# Reading the interface between lex-1 and a minibinder

A tryptophan stands out at this site, set on a strand among arginine-bearing loops and a helical stretch rich in leucine and isoleucine. It belongs to our target, lipooligosaccharide biosynthesis protein lex-1 from Aminobacter.

Target sequence: MRIFVINLDRAPQRLERMASLFGELHLDFTRVPAVDGRDLADRKASHSRKGMYYDLGSGEIGCFLSHIECWQAAEKEEAEYNAIFEDDVHFGAGARELLADTGWIPVDADVVKLETTLVRTLVDRGSTARAGDRSVRRLRDTHPGTGAYIVSRKGARKLLELSTDFADPVDQFMFNPVSVAWNALTIYQVDPAICVQEVVVDKNGSVDALASGLKHERPVQEKARGSEKLMKEIARPLGRLAASIGATLRGQRWGKVRFR

Starting minibinder: MSAFEELQEALAEYLNGDVTEEIIRKIIRLLNQLGINVTRSDFDRLMRDDDFRERLRDWLNGEDSEDERRRRRQFRRRR

Computed backbone of the complex, before any changes:
Amino acid sequence: MRIFVINLDRAPQRLERMASLFGELHLDFTRVPAVDGRDLADRKASHSRKGMYYDLGSGEIGCFLSHIECWQAAEKEEAEYNAIFEDDVHFGAGARELLADTGWIPVDADVVKLETTLVRTLVDRGSTARAGDRSVRRLRDTHPGTGAYIVSRKGARKLLELSTDFADPVDQFMFNPVSVAWNALTIYQVDPAICVQEVVVDKNGSVDALASGLKHERPVQEKARGSEKLMKEIARPLGRLAASIGATLRGQRWGKVRFR
Amino acid sequence: MSAFEELQEALAEYLNGDVTEEIIRKIIRLLNQLGINVTRSDFDRLMRDDDFRERLRDWLNGEDSEDERRRRRQFRRRR
Repeated sequence: MRIFVINLDRAPQRLERMASLFGELHLDFTRVPAVDGRDLADRKASHSRKGMYYDLGSGEIGCFLSHIECWQAAEKEEAEYNAIFEDDVHFGAGARELLADTGWIPVDADVVKLETTLVRTLVDRGSTARAGDRSVRRLRDTHPGTGAYIVSRKGARKLLELSTDFADPVDQFMFNPVSVAWNALTIYQVDPAICVQEVVVDKNGSVDALASGLKHERPVQEKARGSEKLMKEIARPLGRLAASIGATLRGQRWGKVRFR
Repeated sequence: MSAFEELQEALAEYLNGDVTEEIIRKIIRLLNQLGINVTRSDFDRLMRDDDFRERLRDWLNGEDSEDERRRRRQFRRRR
């Protein structure tokens, strides 16, 4: 498996930290120079397609183009599977063993997501494969972030074909059911995740605190209810409840993917 | 009070510890009335599922909209 790390020329300290991390794991990586959004003023001005969210900023366009470069490189590799990292990830336990072997990867995988953003998402309870002591589960709903994932050569080819006129942020393009890419891709999630990005660490204290986890049940707060009811206000929450019931009864789990 | 509001109240009572047969039958009746057809067996499976219970608490507290906002945000590269 080849390992690619996306890094901006103006962020040498981030590259140095990533080199130290992979050095400790005894794994080689190829640096992919990130497309700098500051260099894209003309392309941003000509980028007129609207997606499902908003007009993309130059940083988001640069990020998408940087991942395209990785997919192009991955498609050209002799290796069937290639790992792609942004330059701000932290590893959990057993990263060397997981990345040194591809035998655990489901044969139908286009993408295997290695990170968590600790937002709630939907995964199958059933595990299609084992990556050491981690499960490999189908991803069934939105899980943002493109900090760490494995792409197959066939997955890279699909992503390239579908991204020729992109209008959404790259993580929503890859990992959101409303994306044109979603139905064309078979996407797995490693559970627990072996990676988190720096922003997740910053919001949650430290890597060690994240790895230990903490849960407790909260009481349900009683809410005052107004006498007026909007049909839109009722229909959307009822739809979400129906979806959560259906997913649970189909053997899908709604929750956070832990980091370990 | 609407069937939807009655469902919210009954689910809150159940999750706060009122697990009587009366409350359970009321919840199932209200779900069916609102077009969500669950059996008693389905209900028991749902309520033994810790992840579903957490999702239900967020839904009752209005906190599941925050999850949707967080899921729509992306982690941008730093400039």

Every structure here is predicted, and every verdict on binding is computed from those structures, not measured. Each mutant changes the binder and is compared with the incumbent, the best design so far.

## 1. Arg77Ala

We begin with Arg77Ala, whose predicted effect is neutral. This arginine in the binder's tail rests against target Cys63, while alanine finds no lasting partner. The binder repositions and its Arg71 loses target Asp141, Thr142 and Trp254, apparently at little net cost.

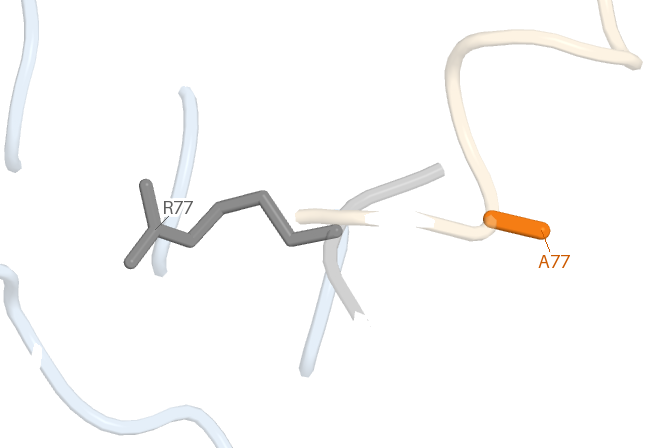
Arg77Ala, with the old binder overlaid on the new pose and no target residue near enough to draw; close-ups show old side chains in gray, new ones in orange and target residues in blue. The close-ups each come from a single predicted structure, whose polar contacts are dashed; some don't hold up in repeat predictions, and the text doesn't count them.

## 2. Val38Trp + Gly62Trp + Gln74Asn

Val38Trp + Gly62Trp + Gln74Asn is a far poorer predicted binder. In the incumbent, loop residues Val38 and Gly62 graze target Ile245 and Lys223, respectively, and Gln74 in helix 5 hydrogen-bonds to target Glu60. The mutant cannot be placed reliably. Bulky tryptophans might crowd the loops, or the shorter amide might fall short, but we cannot separate these possibilities.

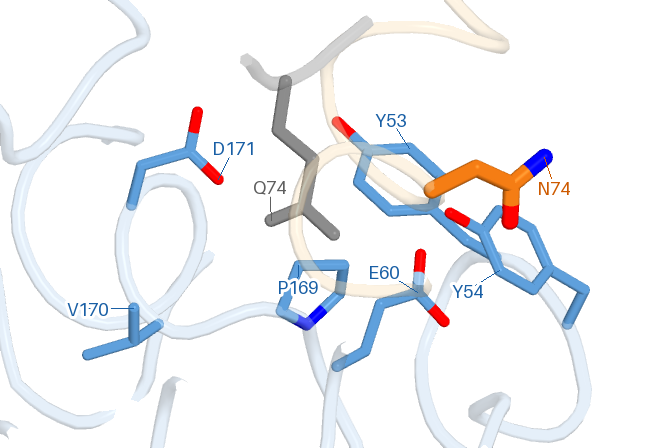
Gln74Asn, overlaid on the earlier pose near target Tyr54, Glu60 and Pro169.

## 3. Phe4Ile + Asp42Val

With Phe4Ile + Asp42Val, the predicted effect is strongly negative. Phe4 in binder helix 1 covers target Ile234, Pro237 and Leu238, and Asp42 in helix 3 meets target Leu249. No trustworthy pose emerges. Both replacements are beta-branched, which helices tend to dislike, though neither can be blamed individually.

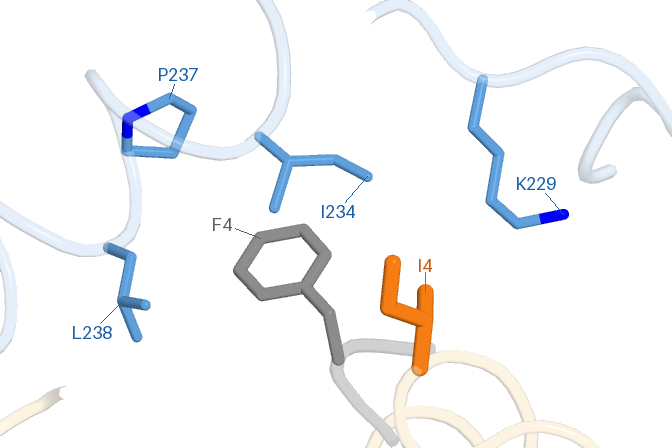
Phe4Ile, overlaid on the earlier pose beside target Ile234, Pro237 and Leu238.

## 4. Phe75Tyr

Phe75Tyr leaves predicted binding essentially unchanged. The ring in helix 5 keeps target Thr117 and Val199 but lets go of Val200. The added hydroxyl finds no hydrogen-bond partner on the target, so it seems merely tolerated.

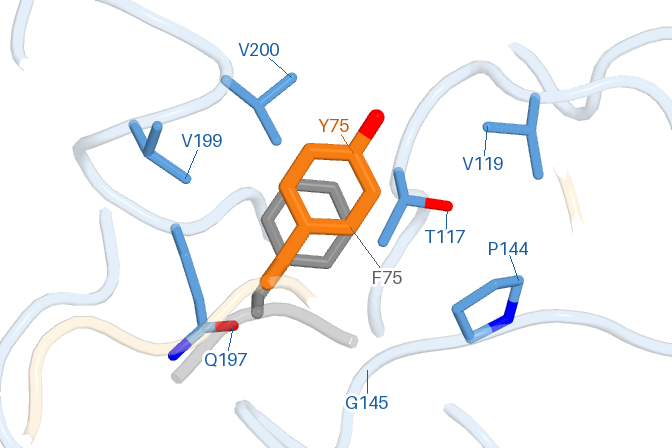
Phe75Tyr near target Thr117, Val199 and Val200.

## 5. Arg55Phe + Arg77Glu

For Arg55Phe + Arg77Glu, the predicted effect is again neutral. Arg55 in helix 4 lies against target Ser244 and Trp254, and phenylalanine extends that contact to Arg120 and Leu241. Glu77 gives up target Cys63. As the binder moves, its Glu54 and Arg71 lose salt bridges to target Arg120 and Asp141, respectively, so gains and losses may cancel.

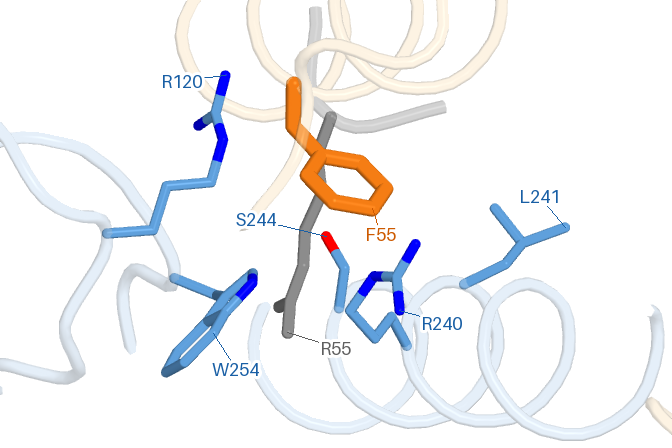
Arg55Phe among target Arg120, Leu241, Ser244 and Trp254.

## 6. Gln74Met

Gln74Met is a better predicted binder and becomes the incumbent. Glutamine's hydrogen bond to target Glu60 disappears, but methionine still touches Glu60 and Pro169 and adds Cys63 and Asp171. A flexible, nonpolar chain may fit this spot better than an amide. Farther away, binder Leu15 and Asn16 pick up contacts around target Lys223 and Ala224, which could also contribute.

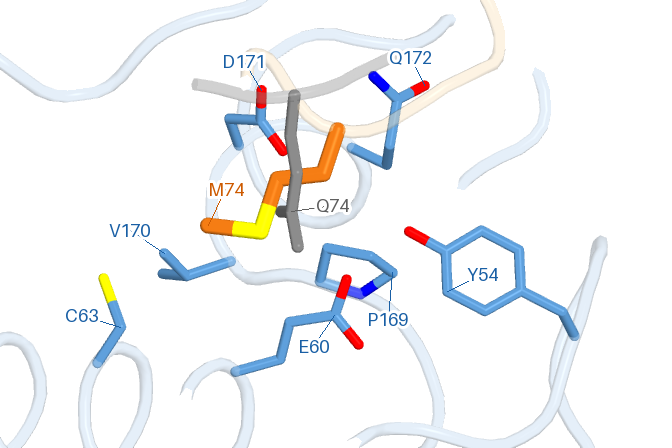
Gln74Met beside target Glu60, Cys63, Pro169 and Asp171.

## 7. Asp49Asn

The predicted effect of Asp49Asn is negative. This loop residue stays against target Thr248, but its salt bridge to Arg125 becomes a hydrogen bond. The binder also shifts, losing the Leu15 and Asn16 contacts and bringing its Arg55 and Arg70 near target Arg240 and Lys203, respectively. The cost may lie in this rearrangement as much as in the missing charge.

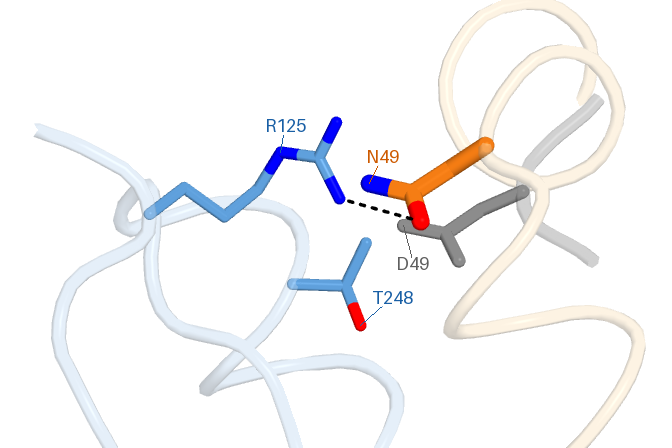
Asp49Asn with target Arg125 and Thr248.

## 8. Phe4Leu + Ser65Asp + Glu68Ser

Phe4Leu + Ser65Asp + Glu68Ser gives a poorer predicted binder. Leu4 keeps target Ile234 but loses Leu238. In helix 5, Asp65 only brushes target Arg240, as serine did, and Ser68 loses glutamate's faint contact with it. The binder moves and its Leu15 and Asn16 disengage, leaving no single change clearly responsible.

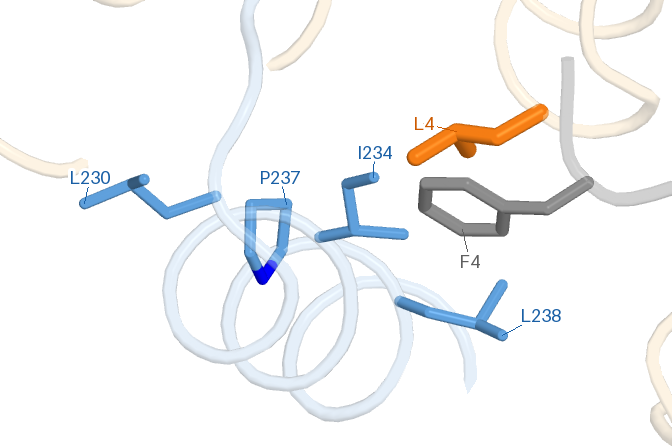
Phe4Leu near target Ile234, Pro237 and Leu238.

## 9. Leu46Phe

Leu46Phe also has a negative predicted effect. Both side chains, projecting from helix 3, meet target Ile245, Thr248 and Leu249, so the local contacts offer no explanation. Perhaps the larger ring nudges the binder aside, since the pose changes and binder Leu15 and Asn16 again detach.

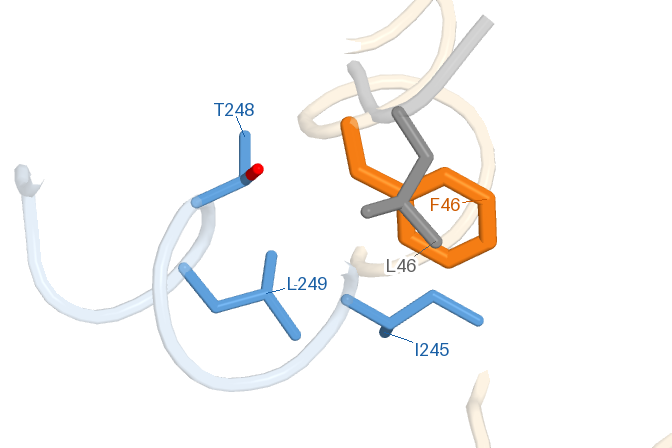
Leu46Phe against target Ile245, Thr248 and Leu249.

## 10. Arg55Tyr + Phe75Leu

For Arg55Tyr + Phe75Leu, the predicted effect is positive, and we carry both changes forward. Tyr55 keeps target Ser244 and Trp254 and adds Arg120 and Leu241, a plausible setting for an aromatic ring. Leu75 exchanges phenylalanine's broad patch, including target Thr117, Pro144 and Val199, for Thr142.

In the new pose, binder Phe52 reaches target Leu241, while binder Glu54 and Asp64 form salt bridges with target Arg258 and Arg120, respectively. Phe55 made the same contacts as Tyr55 without a net gain, so we cannot credit the ring alone. The Leu15 and Asn16 contacts vanish here too, suggesting they are dispensable.

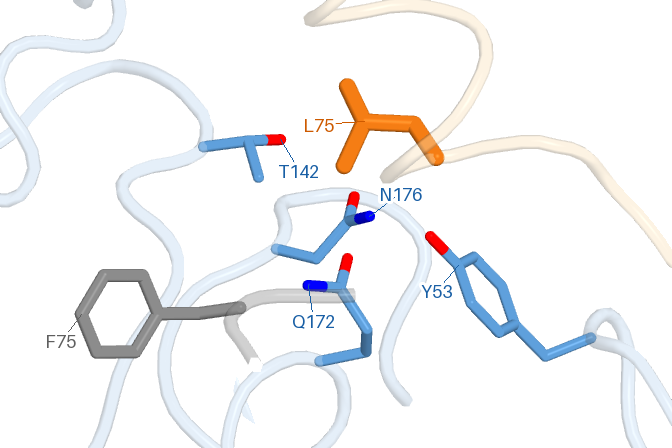
Phe75Leu, with the old binder overlaid on the new pose, near target Tyr53, Thr142 and Gln172.

## 11. Asp42Glu + Asp49Asn + Ser65Ala

Asp42Glu + Asp49Asn + Ser65Ala is a better predicted binder and takes over as the incumbent. Glu42 stays on target Leu249. Asn49 touches target Arg125 and Thr248 without the salt bridge, and Ala65 forfeits a hydrogen bond to target Arg240. Binder Arg79 gains a backbone hydrogen bond to target Glu60.

These contacts hardly explain the gain, though glutamate and alanine both favor helices more than the residues they replace. Notice that Asp49Asn alone was unfavorable earlier: its effect may depend on context, or its companions may outweigh it.

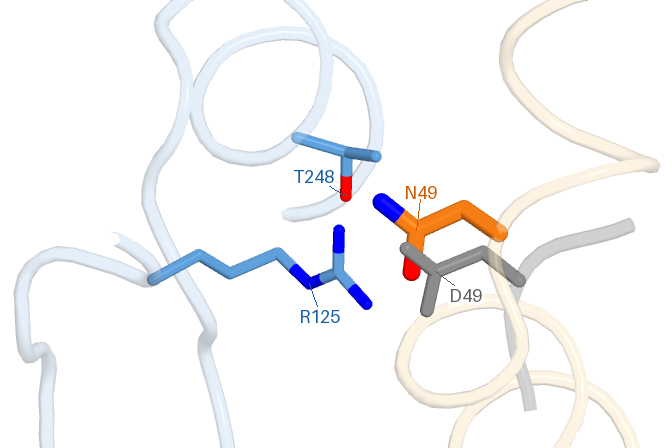
Asp49Asn beside target Arg125 and Thr248.

## 12. Asp58Tyr

Asp58Tyr has a strongly negative predicted effect. The helix 4 aspartate forms a salt bridge with target Arg120, whereas tyrosine only leans against it. The binder shifts, and its Asp64 loses its own bridge to Arg120. This arginine appears to need a carboxylate here, and a ring is a poor substitute.

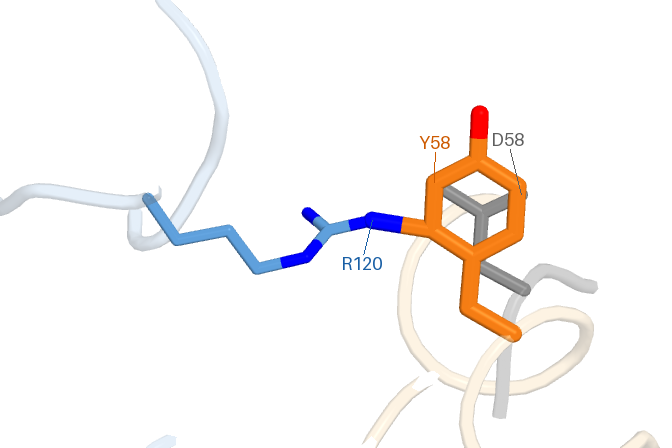
Asp58Tyr next to target Arg120.

## 13. Tyr55Val + Asp64Ser + Glu68Lys

Tyr55Val + Asp64Ser + Glu68Lys makes a much poorer predicted binder. Valine only skims target Ser244, Trp254 and Gly255, where tyrosine made broad contact. Ser64 loses the salt bridges to target Arg120 and Arg240, and Lys68 leaves Arg240. Binder Asp58 and Asp67 also part from Arg120 as the pose moves. Lost packing and lost charge pairing probably both matter, in unknown proportions.

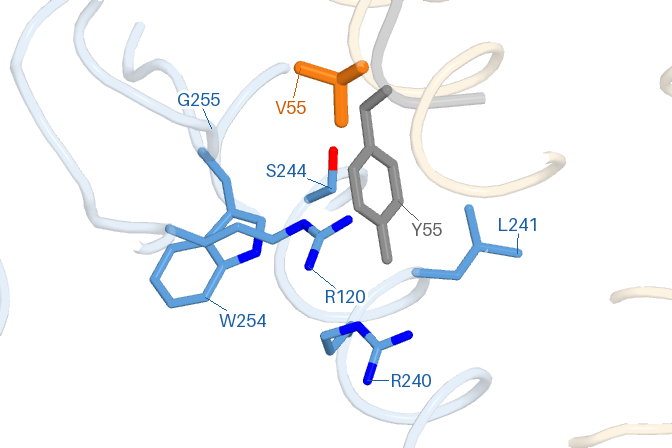
Tyr55Val among target Arg120, Leu241, Ser244 and Trp254.

## 14. Arg71Phe

With Arg71Phe, the predicted effect is sharply negative. Arg71 in helix 5 lies against target Val119 and Trp254. Phenylalanine keeps Val119 but trades Trp254 for Thr117, Pro144 and Val199. The binder resettles, breaking the bridge from its Asp64 to target Arg120. Arginine's long, charged chain may suit the tryptophan ring and help hold the helix in place.

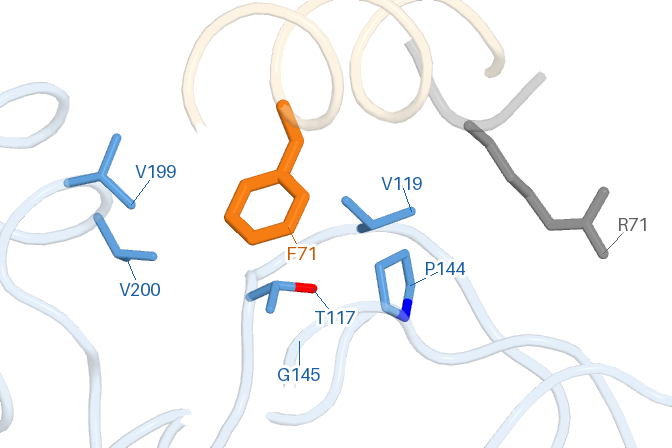
Arg71Phe, with the old binder overlaid on the new pose, near target Thr117, Val119, Pro144 and Val199.

## 15. Glu42Tyr + Asp67Gln

Glu42Tyr + Asp67Gln yields a poorer predicted binder. Tyr42 meets target Leu249 just as glutamate does. In helix 5, Gln67 still touches target Arg120 and Lys256 but loses aspartate's salt bridges to them, and binder Arg79 loses its bond to target Glu60. The missing charge is a plausible cause, though it is not tested alone.

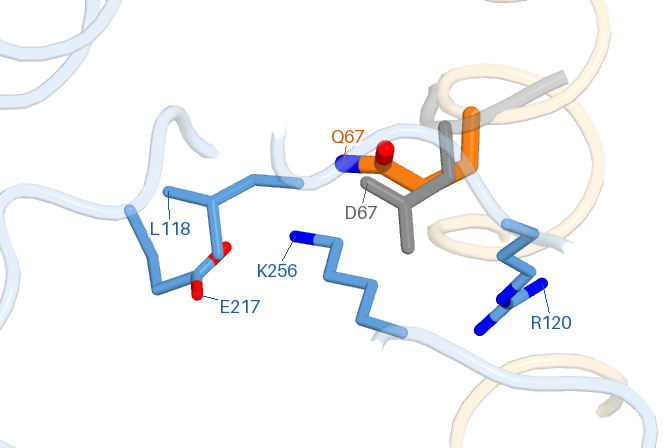
Asp67Gln near target Arg120 and Lys256.

## 16. Phe4Gln

The predicted effect of Phe4Gln is neutral, and the incumbent stays. Glutamine retains target Leu238 but releases Ile234 and Pro237, while binder Trp59 gains Leu238, perhaps compensating. An aromatic ring seems optional here, which cautions us against blaming lost Phe4 packing for the earlier setbacks.

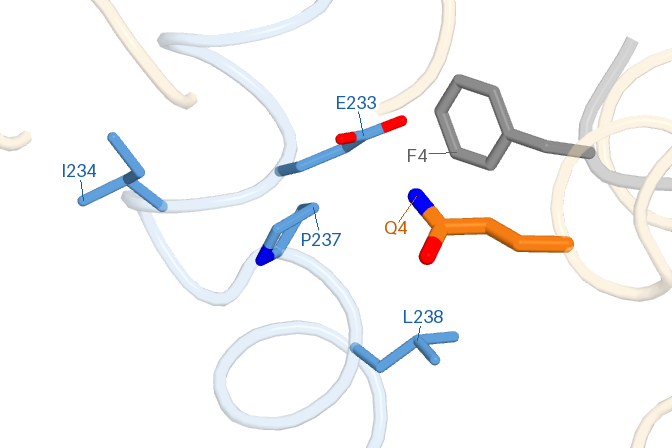
Phe4Gln beside target Ile234, Pro237 and Leu238.

## What this target wants

The best design is mutant 11, carrying Asp42Glu + Asp49Asn + Arg55Tyr + Ser65Ala + Gln74Met + Phe75Leu. It is a far better predicted binder than the start, with a confidently modelled interface.

Final sequence: MSAFEELQEALAEYLNGDVTEEIIRKIIRLLNQLGINVTRSEFDRLMRNDDFREYLRDWLNGEDAEDERRRRRMLRRRR

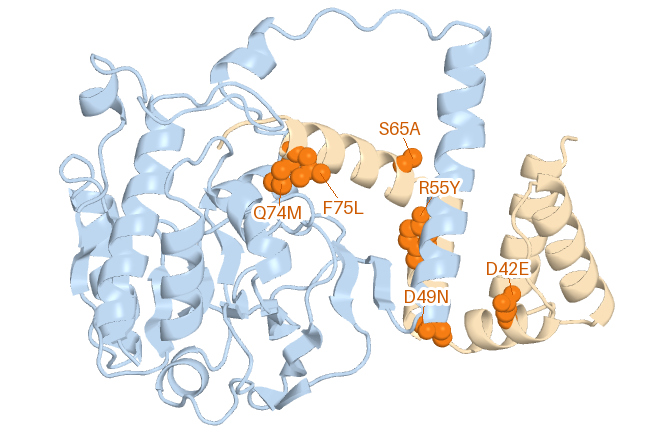
The whole final complex, with the target pale blue, the binder pale orange and side chains that differ from the start as orange spheres.

The predictions favor nonpolar cover for the target helix running from Pro237 to Leu249. Binder Leu34, Ile36, Val38, Leu46, Phe52 and Trp59 supply it, although most are not tested individually. Beside target Trp254, the favored design places an aromatic ring at binder position 55 and arginine at 71.

They also favor acids at binder positions 58, 64 and 67, facing target Arg120 and the nearby Arg240 and Lys256, with the clearest evidence for Asp58. Methionine is preferred to glutamine at 74, and in the final pose it rests on target Thr117, Val119 and Pro144. Binder positions 4, 75 and 77 look more forgiving.

The predictions argue against removing those acids, shrinking residue 55 alongside them, or putting aromatic rings at 46, 58 or 71. An extra nonpolar contact seems to be worth little when it disturbs the binder's charge pairing with target Arg120.